The target was a nucleoside 2-deoxyribosyltransferase from Variovorax, possibly a single domain of it. The site was a largely helical surface where hydrophobic and charged side chains lay side by side.

Target sequence: MPTRPRVYLAGPDVFRPDAAEHFALMAAVCERLGLEALSPFDASINAGTSPHTIYAKNMELLRSAQGVVANLAPFRGAEPDSGTVFEVGVASALGLPVVGYGAKGVGVILVSAATLAPTAEDALQVMAGRLKS

Starting nanobody: EVQLVESGGGLVQPGGSLRLSCAASGGTTDYGIWGWFRQAPGKEREFVAAIIQDSGRTAYADSVKGRFTISADNSKNTAYLQMNSLKPEDTAVYYCAKDTDSGGLDWGQGTLVTVSS

Numbering runs sequentially along each chain, without an antibody scheme. All structures and binding outcomes here were computed, and none was measured. The starting nanobody served as the first working design.

The first variant combined p.Tyr31Thr in CDR1 with p.Gly103Arg and p.Gly104Ser in CDR3, and was far inferior by the score. Tyr31 had rested on target Thr119, which the smaller threonine only grazed. Both new CDR3 residues made backbone hydrogen bonds to target Arg16, but the cost could not be assigned to any one mutation.

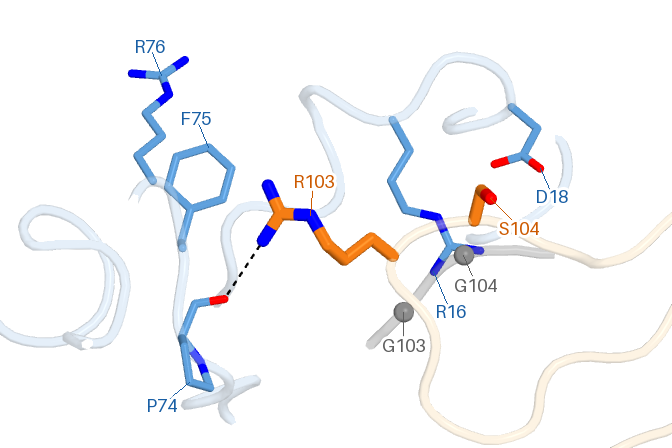
p.Gly103Arg and p.Gly104Ser near target Arg16 and Asp18, with the old binder overlaid on the new pose (old side chains gray, new orange, target blue). These views use one predicted model apiece and draw its polar contacts as dashes; only those that persist from model to model count as bonds in the text.

Alone, p.Gly104Arg was disfavored by the calculation. Position 104 went from brushing target Arg16 to a backbone hydrogen bond with it, and binder Asp99 gained a salt bridge there. However, CDR1 lost contacts with target Glu121, and binder Trp107 lost its packing on target Asp18, suggesting that the bulky replacement shifted the nanobody.

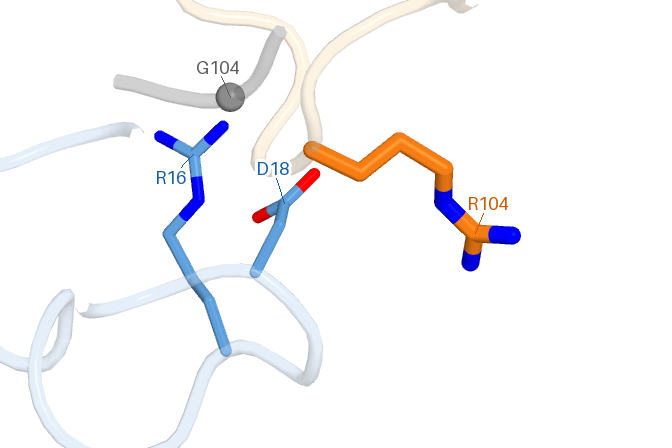
p.Gly104Arg with target Arg16 and Asp18.

The predicted effect of p.Asp99Gln in CDR3 was positive, and it entered the working design. Aspartate had lightly touched target His22, Leu25 and Met26; glutamine lightly touched His22, Met26, Ala120 and Glu121. No firm contact explained the gain, though a neutral amide may be easier to accommodate between hydrophobic residues and a glutamate.

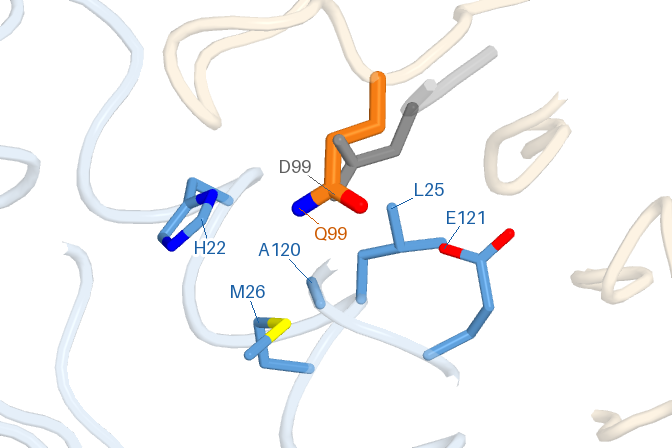
p.Asp99Gln among target His22, Leu25, Met26, Ala120 and Glu121.

Combining p.Ser55Arg and p.Thr58Ala in CDR2 with p.Gly103Val was strongly disfavored. Previously, Ser55 had skimmed target Gln125, while Thr58 and Gly103 had made backbone hydrogen bonds to target Arg32 and His22, respectively. The variant could not be placed reliably, leaving the cause unresolved.

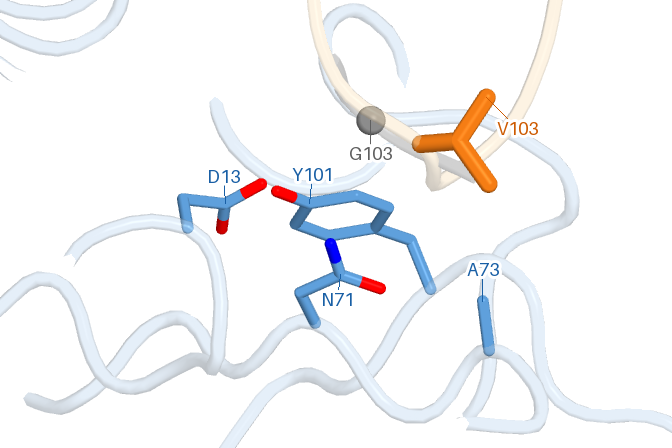
p.Gly103Val overlaid on the earlier pose, near target Asp13, Asn71 and Ala73.

A variant carrying p.Ile33Asp, p.Gly35Gln and p.Leu105Ser had a large negative predicted effect and no dependable binding mode. In CDR1, Ile33 had packed against target Leu25, Val29 and Glu121, with Gly35 just reaching Leu25. In CDR3, Leu105 had lain against target Glu21 and His22. Losing two hydrophobic side chains while placing an acid near Glu121 could plausibly have undone the interface.

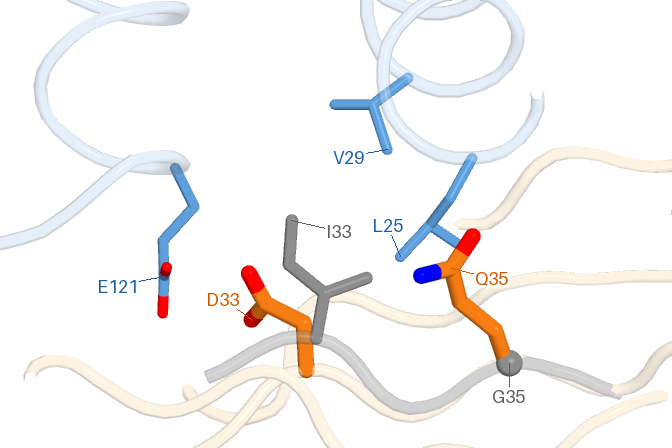
p.Ile33Asp and p.Gly35Gln overlaid on the earlier pose, with target Leu25, Val29 and Glu121.

Together, p.Gly35Gln, p.Thr58Ser and p.Leu105Asp were far inferior by the score, again with an uncertain placement. Glutamine may have crowded target Leu25, and aspartate would have brought a like charge to target Glu21 where leucine had packed. Serine could in principle have kept the backbone bond to target Arg32, but none of these effects was isolated.

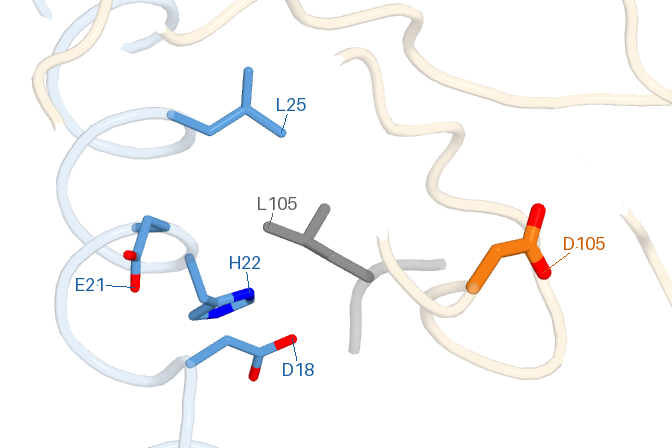
p.Leu105Asp overlaid on the earlier pose, with target Asp18, Glu21, His22 and Leu25.

The single mutation p.Ile33Asn was heavily disfavored by the calculation. Isoleucine's packing on target Leu25, Val29 and Glu121 gave way to a complex that could not be modelled with confidence. Since asparagine is uncharged and similar in size, the position appeared to need hydrophobic character.

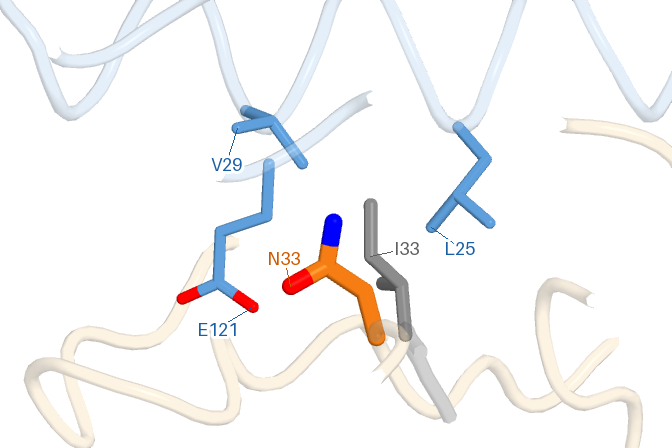
p.Ile33Asn with target Leu25, Val29 and Glu121.

With p.Ile52Met in CDR2, the variant was superior by the score and became the working design. Methionine kept isoleucine's contacts with target Val29 and Glu121 and also reached Arg32, while binder Ser55 gained backbone and side-chain hydrogen bonds to Glu121. The longer, flexible chain probably fitted better between the valine and the aliphatic stems of its charged neighbors.

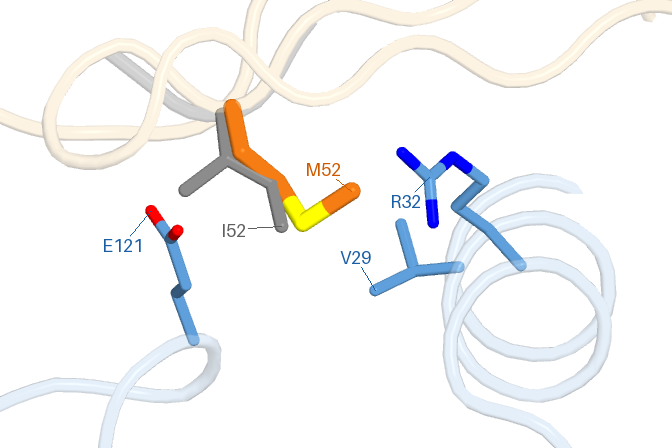
p.Ile52Met with target Val29, Arg32 and Glu121.

The predicted effect was negative for p.Tyr31Ser and p.Gly32Phe in CDR1 together with p.Ala59Ser in CDR2. Ser59 kept alanine's packing on target Ala28 and added a hydrogen bond to its backbone. Position 31, however, lost its packing on target Thr119, and framework Phe47 came away from target Leu25. Phe32 touched target Glu121 as lightly as glycine had. The lost packing may have outweighed the new bond.

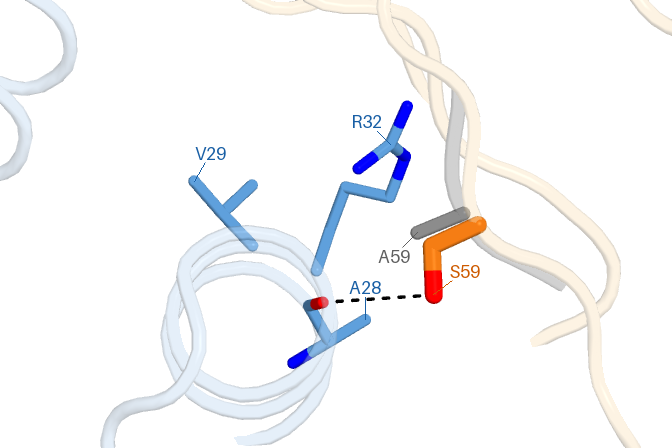
p.Ala59Ser with target Ala28, Val29 and Arg32.

The calculation was indifferent to p.Ser55Ala, and the working design kept serine. Alanine retained the backbone hydrogen bond to target Glu121 but lost the side-chain one, and binder Met52 slipped off target Arg32. The hydroxyl seemed dispensable.

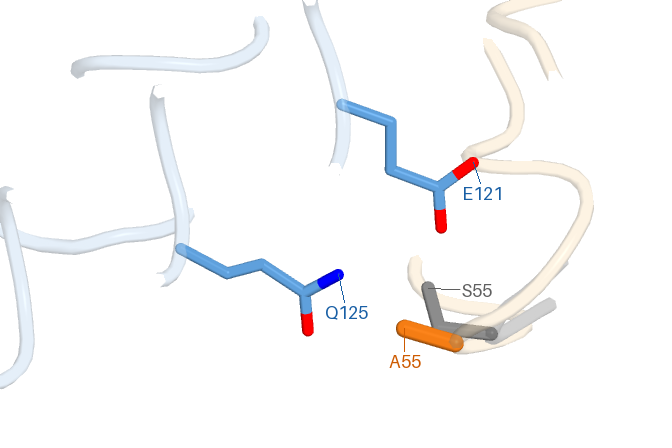
p.Ser55Ala with target Glu121 and Gln125.

Next, p.Arg57Pro in CDR2 was inferior by the score. Arginine had packed on target Arg32 and Leu33, despite sharing the former's charge; proline touched only Arg32. Like-charge contacts disappeared here and at binder Asp54, but so did the backbone bond from Ser55 to target Glu121. Proline's rigid ring may have distorted the loop.

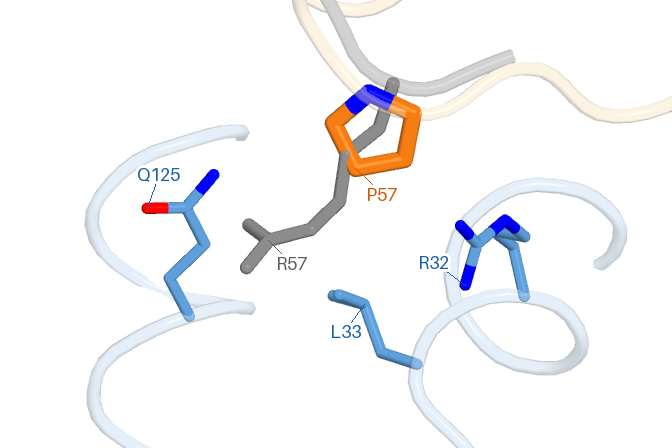
p.Arg57Pro with target Arg32, Leu33 and Gln125.

For p.Thr58Asn, the predicted effect was neutral, and it was not retained. Both residues bonded to target Arg32 through the backbone, which likely explained why the side chain mattered little.

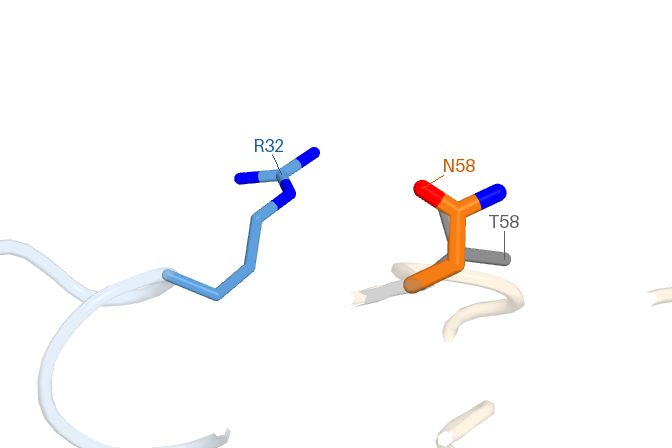
p.Thr58Asn with target Arg32.

The calculation favored p.Arg57Gln, p.Thr58Ala and p.Thr100Ser together, and all three joined the working design. Gln57 gave up target Leu33 but still packed on Arg32, now without charge repulsion, and hydrogen-bonded to Gln125. Ala58 kept the backbone bond to Arg32, and framework Phe37 gained packing on target Leu25. Position 100 in CDR3 had no lasting target contact before or after. Glutamine offered the clearest chemical explanation, although it was not tested alone.

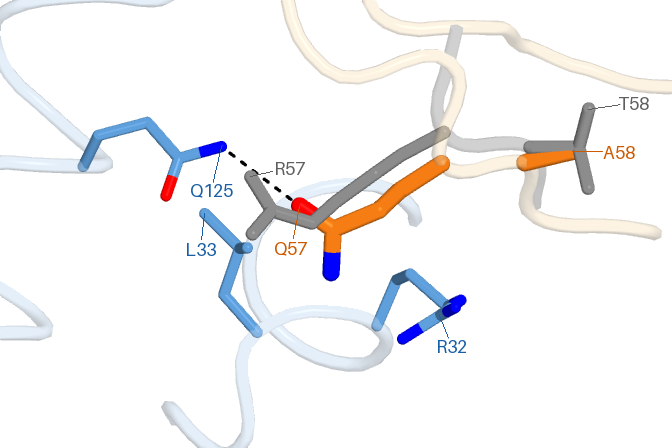
p.Arg57Gln and p.Thr58Ala with target Arg32, Leu33 and Gln125.

By the score, p.Gly103Glu was equivalent to the working design and was left out. A backbone hydrogen bond to target Asn71 was exchanged for one to Arg16, apparently an even trade.

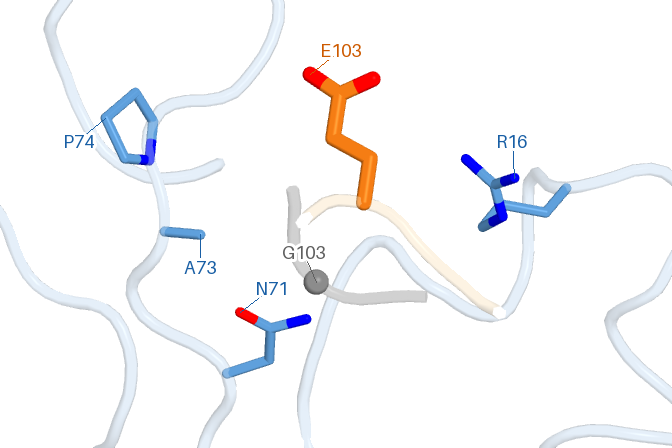
p.Gly103Glu with target Arg16, Asn71, Ala73 and Pro74.

The mutation p.Tyr31Met had no clear predicted effect, so tyrosine stayed. Methionine preserved the packing on target Thr119, reached target Tyr101 and made backbone hydrogen bonds with Ala120 and Glu121. Smaller gains appeared elsewhere, while binder Met52 lost target Arg32. The added contacts did not explain the unchanged outcome, but either large side chain seemed able to cover Thr119.

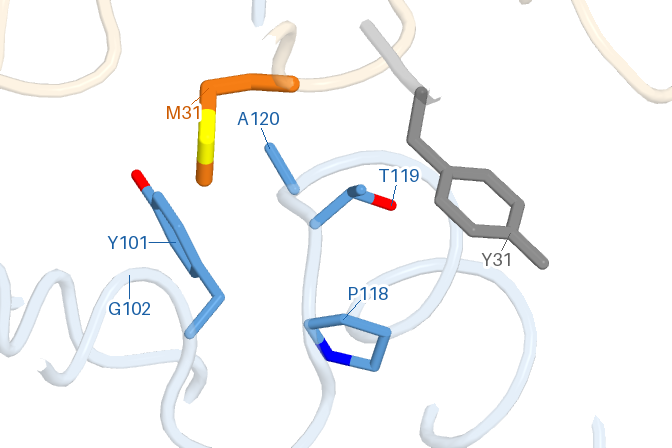
p.Tyr31Met near target Tyr101, Thr119 and Ala120, with the old binder overlaid on the new pose.

The best design overall carried p.Ile52Met, p.Arg57Gln, p.Thr58Ala, p.Asp99Gln and p.Thr100Ser. It was far superior to the start by the score, with a confidently predicted interface.

Final nanobody: EVQLVESGGGLVQPGGSLRLSCAASGGTTDYGIWGWFRQAPGKEREFVAAIMQDSGQAAYADSVKGRFTISADNSKNTAYLQMNSLKPEDTAVYYCAKQSDSGGLDWGQGTLVTVSS

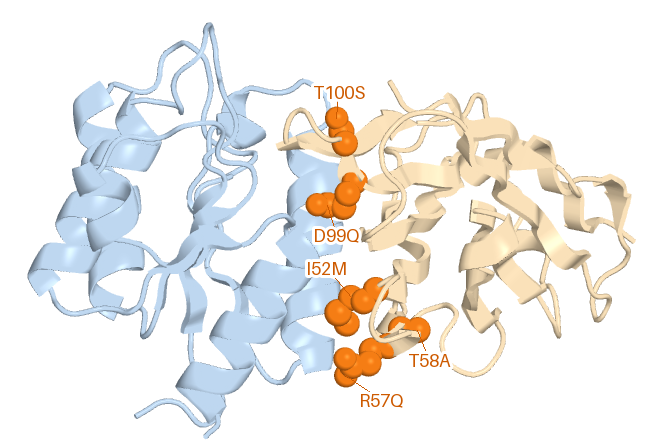
The whole final complex, with the target pale blue, the binder pale orange and the changed side chains as orange spheres.

The predictions favored hydrophobic coverage of target Leu25, Ala28 and Val29 by binder Ile33, Phe37, Phe47, Met52 and Ala59. The evidence was strongest for isoleucine at 33 and methionine at 52. Beside this core, binder Arg45 paired with target Glu21, Leu105 packed on Glu21 and His22, and Trp107 engaged Asp18 and Glu21, though none was varied alone. CDR2 held target Glu121 and Arg32 partly through backbone hydrogen bonds, leaving some side-chain freedom at 55 and 58.

At the edges, the predictions favored neutral glutamine at binder position 99 and, less certainly, at 57, with a large side chain at 31 against target Thr119. They disfavored a polar residue at 33, proline at 57 and arginine at 104. Combinations that shrank residue 31, or placed glutamine at 35 and a polar residue at 105, were also disfavored, even where new hydrogen bonds appeared.